# Antibody substitutions against an anti-sigma factor antagonist

The target was an anti-sigma factor antagonist from Eubacteriales Family XIII Incertae Sedis, and the binder was an antibody Fv.

Target sequence: MSLKIQSKFNEELEKWDFVAAGEVDISTAPQLRELLNGAYQEKKADILIHMDDLTYIDSTGLGVIIGAFGRMQENKNKITLINPKENIKKLLSITSLDRILCSEI

Starting antibody: VH: EVQLVQSGAEVKKPGASVKVSCKASGYTFTENSMSWVRQAPGQRLEWMGYIIPKNGKTKYNEKFTGRVTITRDTSASTAYMELSSLRSEDTAVYYCARRTDSTWAGLSDAFAYWGQGTLVTVSS VL: DIQMTQSPSSLSASVGDRVTITCRASQDVRNFLNWYQQKPGKAPKLLLYYADDLESGVPSRFSGSGSGTDYTLTISSLQPEDFATYFCQQSYRYPLTFGGGTKVEIK

Here is the predicted structure of the unmutated complex.
């Protein structure tokens, strides 16, 4: 199980870009949590998570994203999930997170 | 295949301006930003700025503030870089460059495609 | 601006040698570090991006490593066609900045 993450502030959009590849589960979720929290502490802005190459995420991983989203609410900032694969879209739909975290860009 | 073809070498006097063109082919011109990078003889590469061809938005290296203008003509699939108030230290090879297509590298400005370079010589 | 410092500025090596080139950034570039090869009179050629990802068509003898401020390009077995100057480039923040280069000469 491995997870690779890039994160960089997008100066054109004034938002954080994250690209995640591989799998988010209990063993890799701490990496995602640290990077999301670190980015937001460095600069308060919206976060985009590009999921084109993310093959798996479980409830632990979704909890990390939800936790980050909750902390960002004080500044009315959003997290948007971009291009999740079908299995992940279904999970987002079942949990009703697609209404909050999915928008077309 | 992706190709970037630049205009020919130029000789200029101090105080003049130069405009270098970069014609793109082998991809949809509006789908990728185009950067300009220069290299003085024996020196490191210097990023000058980019343009987003779809909307014309630019970003410049502040080192060149007030002297560089990057534009494009989407109907001709061509980007342009104009450098004004030329000085002898502006003698360099000027390149246009485009990012790799890789999604994973999409957050990097990792330049996989380069024009052949345009030598601009500034001498009195 | 993020300054990029390469070392050594030049080196001589024999065919088959392992060659290591280092690049130091003035601040953390979060692995947004690319490597280029440039031969005289030619445009740069991308070798590696995001510190250790190999560009398509680049021989596997080229590899990258590092994190934070310190990055390394390694050529595991130097070939005659590897005579060139090598540059690092950070792409973490604008302006994009390049190292001063390392000239590799074949003995």
């Amino acid at each position: 199980m491995s997870l690779k993450i890039q994160s960089k502030f997008n100066e054109e959009l004034e938002k954080w870009d994250f690209v995640a590849a591989g799998e988010v589960d209990i063993s890799t979720a701490p990496q995602l949590r640290e990077l999301l929290n670190g980015a937001y502490q460095e600069k308060k802005a919206d976060i985009l998570i590009h999921m084109d190459d993310l093959t798996y995420i479980d409830s632990t991983g979704l909890g990390v994203i939800i936790g980050a989203f909750g902390r960002m609410q004080e500044n009315k900032n959003k997290i948007t999930l971009i291009n999740p694969k079908e299995n992940i879209k279904k999970l987002l739909s079942i949990t009703s997170l697609d209404r909050i975290l999915c928008s077309e860009i | 295949e992706v190709q970037l073809v630049q205009s020919g070498a130029e000789v200029k006097k101090p105080g003049a301006s130069v405009k270098v063109s970069c014609k793109a082919s082998g991809y949809t011109f509006t789908e990728n930003s185009m950067s300009w990078v220069r290299q003085a003889p024996g020196q490191r590469l210097e990023w000058m700025g980019y343009i987003i061809p779809k909307n014309g938005k630019t970003k410049y290296n502040e080192k060149f503030t007030g002297r560089v203008t990057i534009t494009r003509d989407t109907s001709a699939s061509t980007a342009y870089m104009e450098l004004s108030s030329l000085r002898s230290e502006d003698t360099a090879v000027y390149y246009c460059a485009r990012r790799t297509d890789s999604t994973w590298a999409g957050l990097s400005d990792a330049f996989a495609y380069w024009g052949q370079g345009t030598l601009v010589t500034v001498s009195s | 601006d993020i300054q990029m410092t390469q070392s050594p500025s030049s080196l001589s090596a024999s065919v088959g040698d392992r060659v290591t080139i280092t690049c130091r950034a003035s601040q953390d570039v979060r692995n947004f570090l690319n490597w280029y090869q440039q031969k005289p009179g030619k445009a740069p050629k991308l070798l590696l991006y995001y510190a250790d990802d190999l560009e398509s068509g680049v021989p596997s003898r080229f590899s990258g490593s590092g994190s934070g401020t310190d990055y390394t390009l390694t050529i595991s077995s130097l070939q005659p066609e590897d005579f060139a100057t090598y540059f690092c480039q950070q792409s973490y923040r604008y302006p994009l900045t390049f190292g001063g280069g390392t000239k590799v000469e074949i003995k």

Heavy- and light-chain residues carry the prefixes H: and L:, target residues have none, and numbering is sequential along each chain. All structures and binding outcomes here are in silico predictions, not measurements.

The site lay mainly on the strands holding K4 through K8 and D17 through V19, with the acidic loop residues E11 and E12 alongside. CDR-H3 rested on the strands, CDR-H2 met the acidic loop, and the light chain lined the stretch from K4 to K8. Each mutant was compared with the parent sequence, meaning the best design up to that point.

## 1. L:Y92E

Computed binding went down with L:Y92E. This CDR-L3 tyrosine had packed against K8, which the glutamate only grazed, and H:Y50 also lost its packing on E12. An acid near a lysine looks attractive, but no salt bridge formed, and the ring's broad surface was probably more useful.

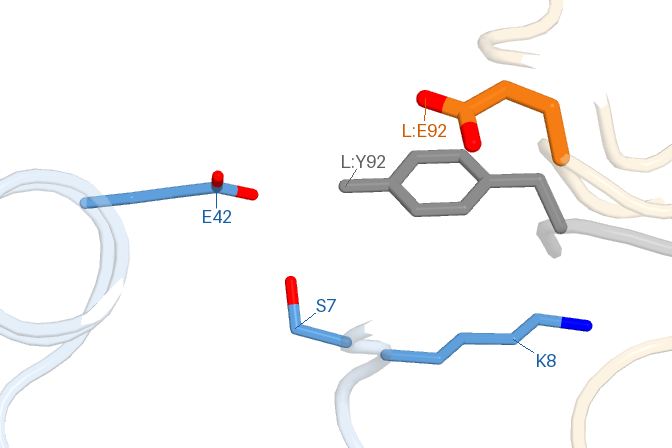
L:Y92E near target S7, K8 and E42, with the old side chain gray, the new one orange and target residues blue. In every panel, a dashed line is a polar contact in that particular model; the text follows the consensus of the predictions, so the two can differ.

## 2. H:Y50W and H:L107Y

Together, H:Y50W and H:L107Y were predicted to impair binding severely. H:Y50 in CDR-H2 had hydrogen-bonded to E12, while H:L107 in CDR-H3 had packed on Q6, D17 and V19. The mutant could not be placed reliably on the target. Either larger side chain might have crowded the interface.

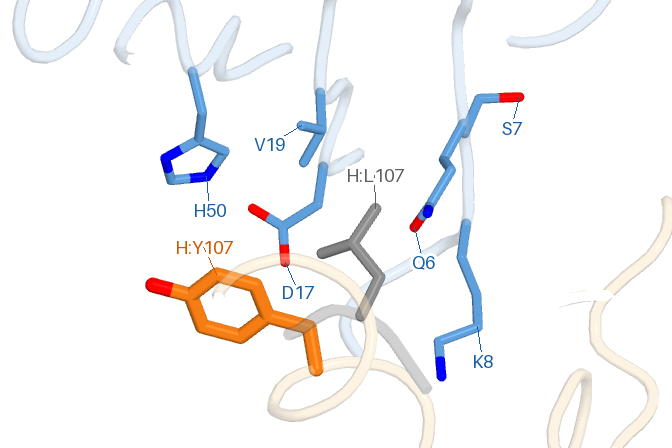
H:L107Y laid onto the parent's pose, with target Q6, S7, K8, D17, V19 and H50.

## 3. L:Y50F and L:S91A

The pair L:Y50F and L:S91A was predicted to be deleterious. Each removed a hydroxyl but kept the original contact: L:F50 in CDR-L2 packed on Q6, and L:A91 in CDR-L3 held K8 through its backbone. However, H:W104 lost its backbone hydrogen bond to Q6, so one or both hydroxyls may have supported the surrounding geometry.

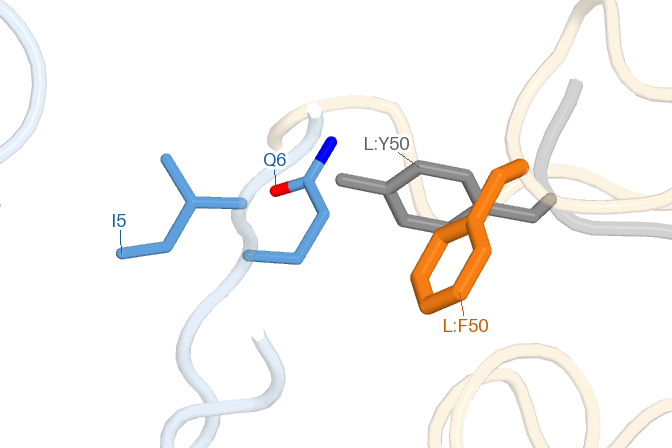
L:Y50F beside target I5 and Q6.

## 4. H:L107F and L:R93N

With H:L107F and L:R93N, computed binding fell. The phenylalanine kept the leucine's contacts and added packing on S7 and K8, while L:93 had no lasting contact in either form. H:K57 gained a salt bridge to E12 and H:S108 a hydrogen bond to Q6, but H:Y50 stopped packing on E12 and H:K59 lost its bridge to E11. The larger ring may have forced an unhelpful adjustment, though it was not tested alone.

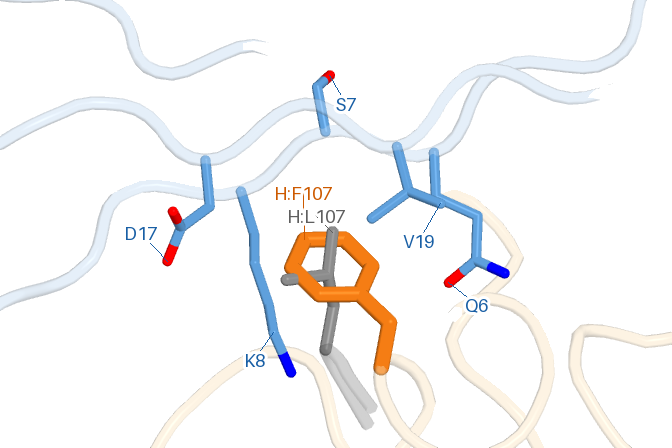
H:L107F among target Q6, S7, K8, D17 and V19.

## 5. H:L107I

On its own, H:L107I was predicted to be strongly deleterious, and no dependable complex emerged. Leucine had fitted against Q6, D17 and V19 while its backbone hydrogen-bonded to K8. Isoleucine is the same size but branches closer to the backbone, which suggests that shape mattered here beyond simple hydrophobicity.

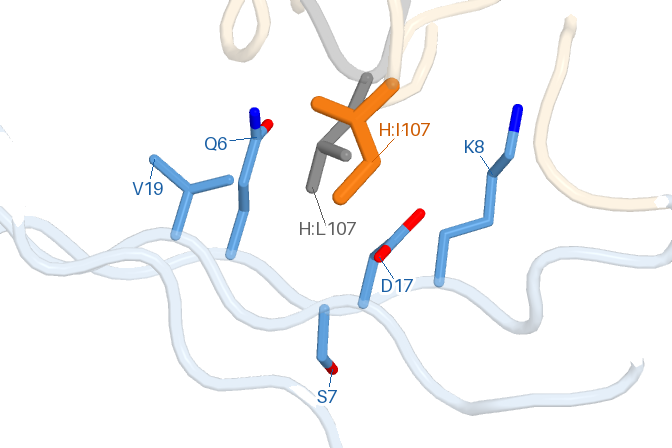
H:L107I with target Q6, S7, K8, D17 and V19.

## 6. H:R99K and H:S102D

The substitutions H:R99K and H:S102D were predicted to be neutral. Neither CDR-H3 position touched the target consistently, before or after. New hydrogen bonds from L:R30 to S7 and from L:Y92 to E42 brought no clear benefit, and the starting antibody remained the parent sequence.

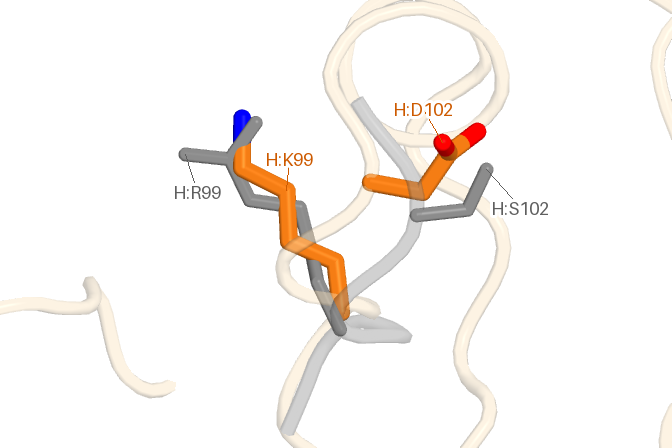
H:R99K and H:S102D, with no target residue close enough to draw.

## 7. H:T103S

Computed binding went up with H:T103S. The CDR-H3 threonine had packed on D52, and serine kept that contact while adding a hydrogen bond to D53. H:W104 gained a backbone hydrogen bond to D53, and H:L107 reached S7, although H:Y50 packing on E12 and the H:K59 bridge to E11 were lost. Dropping the methyl group may have let the loop settle against the aspartates. This mutant became the parent sequence.

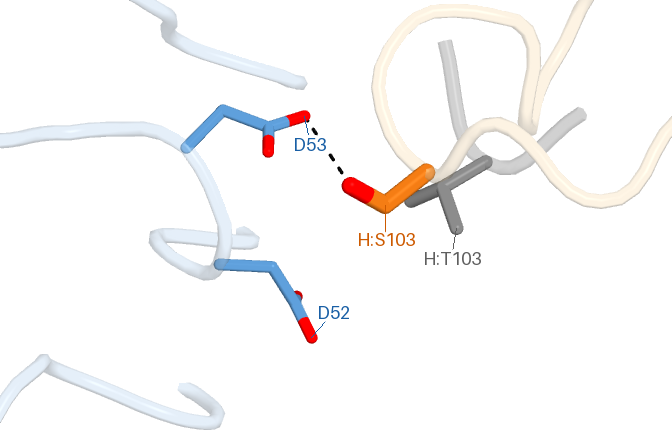
H:T103S next to target D52 and D53.

## 8. H:R99K and H:T100G

Combining H:R99K with H:T100G was predicted to improve binding. Neither original residue had held the target, but H:K99 now formed a salt bridge with E12. H:S33 hydrogen-bonded to the same glutamate, and H:Y50 and H:I52 packed around it. Hydrogen bonds from H:Y50 to E12, H:S103 to D53 and H:W104 to Q6 disappeared.

The lysine had made no such bridge in mutant 6. Glycine, itself out of contact, may have given the loop the freedom to position it, though H:S103 was also new since then. Both substitutions were carried forward.

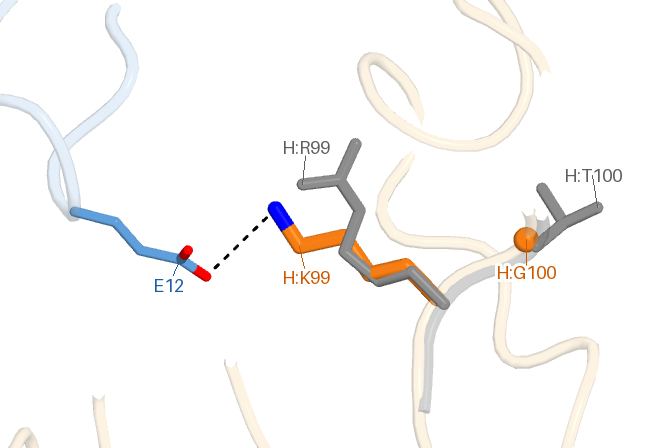
H:R99K and H:T100G near target E12, with the old binder laid onto the new pose.

## 9. H:S103P and H:A110S

Computed binding barely moved with H:S103P and H:A110S. In the current parent, H:S103 packed on V19 and H50 and hydrogen-bonded to D52. Proline packed on the same residues without that bond, and H:110, later in CDR-H3, stayed out of contact. A compact fit at H:103 may have mattered more than the hydroxyl. Neither substitution was kept.

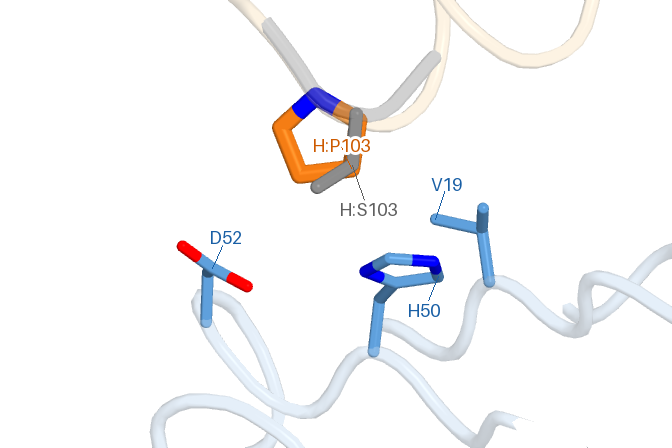
H:S103P against target V19, H50 and D52.

## 10. L:D53E and L:Y94F

L:D53E with L:Y94F left predicted binding essentially unchanged. The longer CDR-L2 acid preserved the salt bridge to K4, and neighboring L:D52 joined in. In CDR-L3, phenylalanine packed on E11 as tyrosine had. Both substitutions conserved the chemistry in use, which probably explains the tolerance, and the parent sequence stood.

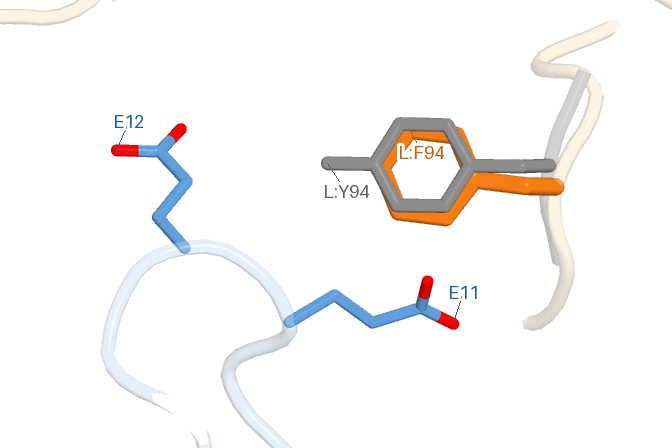
L:Y94F beside target E11 and E12.

## 11. H:S108K and H:D109T

Computed binding dropped sharply with H:S108K and H:D109T in CDR-H3. H:D109 had formed a salt bridge with K8, despite lying near the like-charged E12, and threonine offered only packing. H:S108 had brushed K8, whereas the lysine found no stable partner. H:W104 also came away from K4 and I5, and H:S103 from V19. Removing an acid and adding a base so near K8 plausibly unsettled the loop.

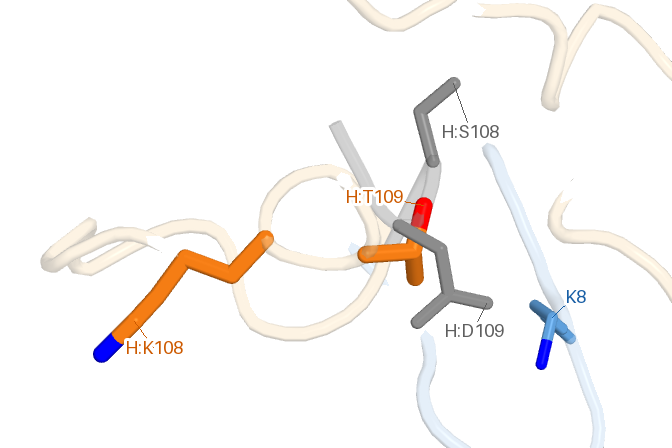
H:D109T and H:S108K near target K8.

## 12. H:I52Y and H:S108E

The mutant carrying H:I52Y and H:S108E was predicted to bind far more weakly. In CDR-H2, tyrosine lost the packing that isoleucine had made on E12. H:E108 gained a hydrogen bond to Q6, but L:R30 lost its own, and H:S103 let go of V19 and D52. Mutants with either charge at H:108 had now fared badly, hinting at limited room, although each carried another substitution.

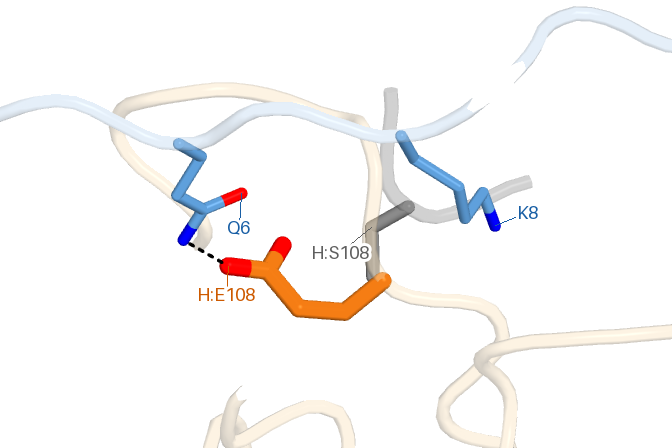
H:S108E with target Q6 and K8.

## 13. H:S102D and H:G106R

H:S102D together with H:G106R was predicted to be beneficial. Neither CDR-H3 position had been in steady contact, and the arginine remained that way. The aspartate sat near the like-charged D53, and H:L107 lost packing on K8, so the contacts did not explain the gain. An effect on loop shape was possible. The pair entered the parent sequence.

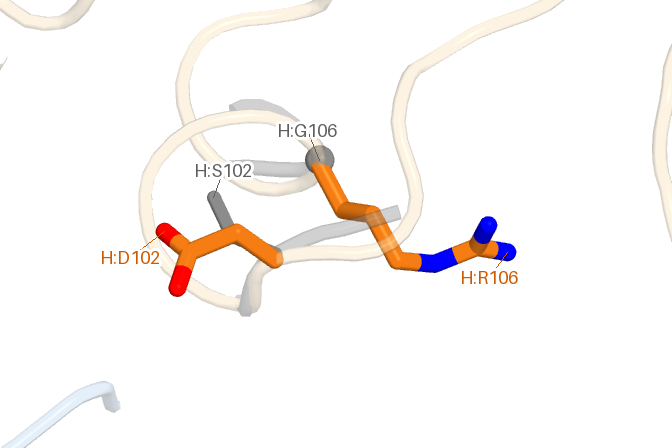
H:S102D and H:G106R, with no target residue within drawing range.

## 14. H:W104Y

The single substitution H:W104Y sent computed binding steeply down. This CDR-H3 tryptophan had spanned K4, I5, Q6 and V19, but tyrosine reached only Q6 and V19. L:R30 also lost its hydrogen bonds to Q6 and the S7 backbone. The smaller ring apparently could not cover the strand surface as the indole had.

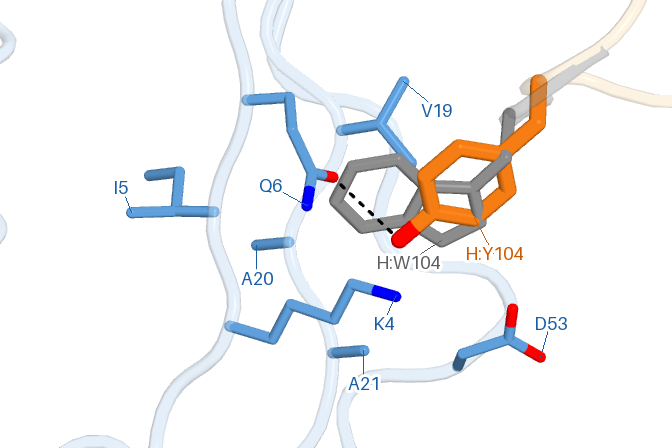
H:W104Y with target K4, I5, Q6, V19, A20, A21 and D53.

## 15. H:Y50Q and L:F32D

A large loss of predicted binding followed H:Y50Q and L:F32D. H:Q50 traded packing on E12 for a hydrogen bond, and L:D32 in CDR-L1 traded packing on Q6 and K8 for a salt bridge to K8. L:R30 lost its bond to S7, and L:Y94 left E11. Polar contacts come at the cost of shedding water, and these seemed poor replacements for the aromatic surfaces.

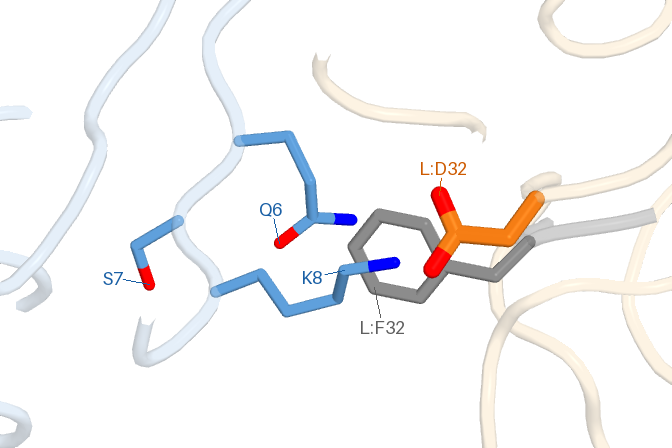
L:F32D near target Q6, S7 and K8.

## 16. H:W104K and L:S91D

H:W104K and L:S91D were predicted to impair binding greatly. Lysine retained none of the tryptophan's packing, the antibody shifted on the target, and H:S103 lost V19 and D52. L:D91 added a salt bridge to K8 alongside its backbone bond, and L:R93 bridged to E42, but these did not compensate. Given mutant 14, losing the indole was the likely main cause.

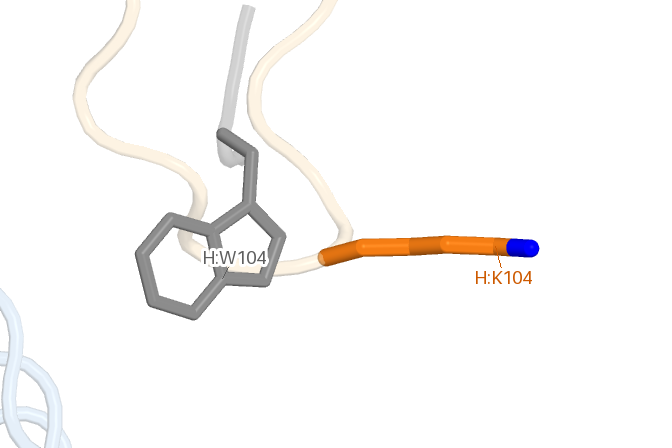
H:W104K with the old binder laid onto the new pose and no target residue close enough to draw.

## 17. H:K57R and L:Y94F

The predicted effect of H:K57R with L:Y94F was neutral. The CDR-H2 lysine had only skimmed E14, while arginine packed on E12 and hydrogen-bonded to its backbone. L:F94 again preserved packing on E11. The added contacts may have offered little around an already well-enclosed E12, and neither substitution was retained.

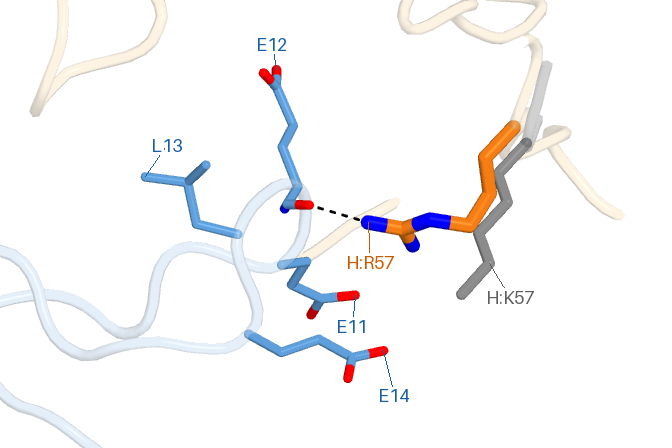
H:K57R beside target E11, E12, L13 and E14.

## 18. H:S33V and H:Y50F

Computed binding declined with H:S33V and H:Y50F. Valine replaced the CDR-H1 serine's hydrogen bond to E12 with packing, phenylalanine packed on E12 as tyrosine had, and H:K59 lost its bridge to E11. Removing both hydroxyls probably left the glutamate in surroundings too nonpolar for its charge.

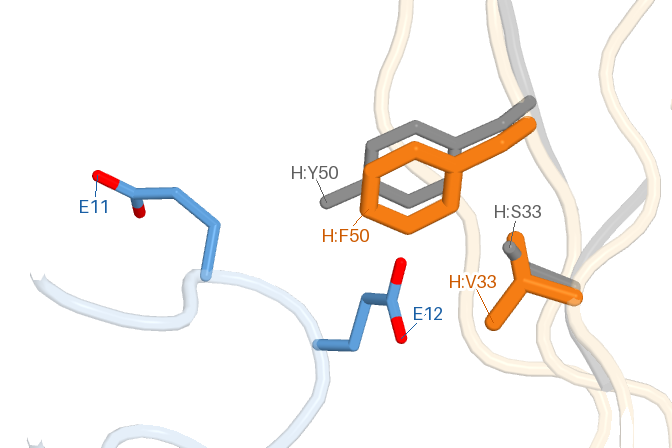
H:Y50F and H:S33V near target E11 and E12.

## The best design

Mutant 13 was the best overall, with a confidently modelled interface and far better computed binding than the starting antibody. It carried H:R99K, H:T100G, H:S102D, H:T103S and H:G106R, all in CDR-H3.

Final antibody: VH: EVQLVQSGAEVKKPGASVKVSCKASGYTFTENSMSWVRQAPGQRLEWMGYIIPKNGKTKYNEKFTGRVTITRDTSASTAYMELSSLRSEDTAVYYCARKGDDSWARLSDAFAYWGQGTLVTVSS VL: DIQMTQSPSSLSASVGDRVTITCRASQDVRNFLNWYQQKPGKAPKLLLYYADDLESGVPSRFSGSGSGTDYTLTISSLQPEDFATYFCQQSYRYPLTFGGGTKVEIK

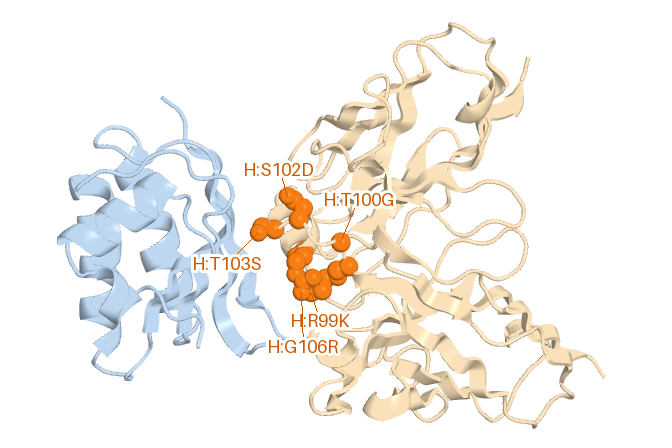
The whole final complex, with the target pale blue, the binder pale orange and side chains that differ from the start as orange spheres.

## What this target wants

The predictions favor closely fitted hydrophobic side chains over the strands: tryptophan at H:104 across K4, I5, Q6 and V19, and leucine at H:107 against Q6, D17 and V19. These have the clearest support, since even conservative single substitutions sharply lowered computed binding. Near D52, H:103 favors serine over threonine, with proline apparently tolerated.

The charged residues appear to want both a partner and packing. Around E12, the favored arrangement is H:K99, accompanied by H:G100, with a hydroxyl at H:S33 and packing from H:Y50 and H:I52. E11 pairs with H:K59 and an aromatic ring at L:94, and K4 with an acid at L:53. K8 meets H:D109 and the backbone of L:S91, while L:F32, L:Y50 and L:R30 hold the strand around Q6. The H:D102 and H:R106 pair is also favored, for reasons the contacts leave open.

The predictions argue against exchanging interface aromatics such as L:Y92 for polar or charged residues, reshaping H:104 or H:107, and stripping the hydroxyls around E12. Long charged side chains at H:108 also look risky, though much of this evidence came from paired substitutions. New salt bridges did not rescue computed binding in mutants that gave up aromatic packing.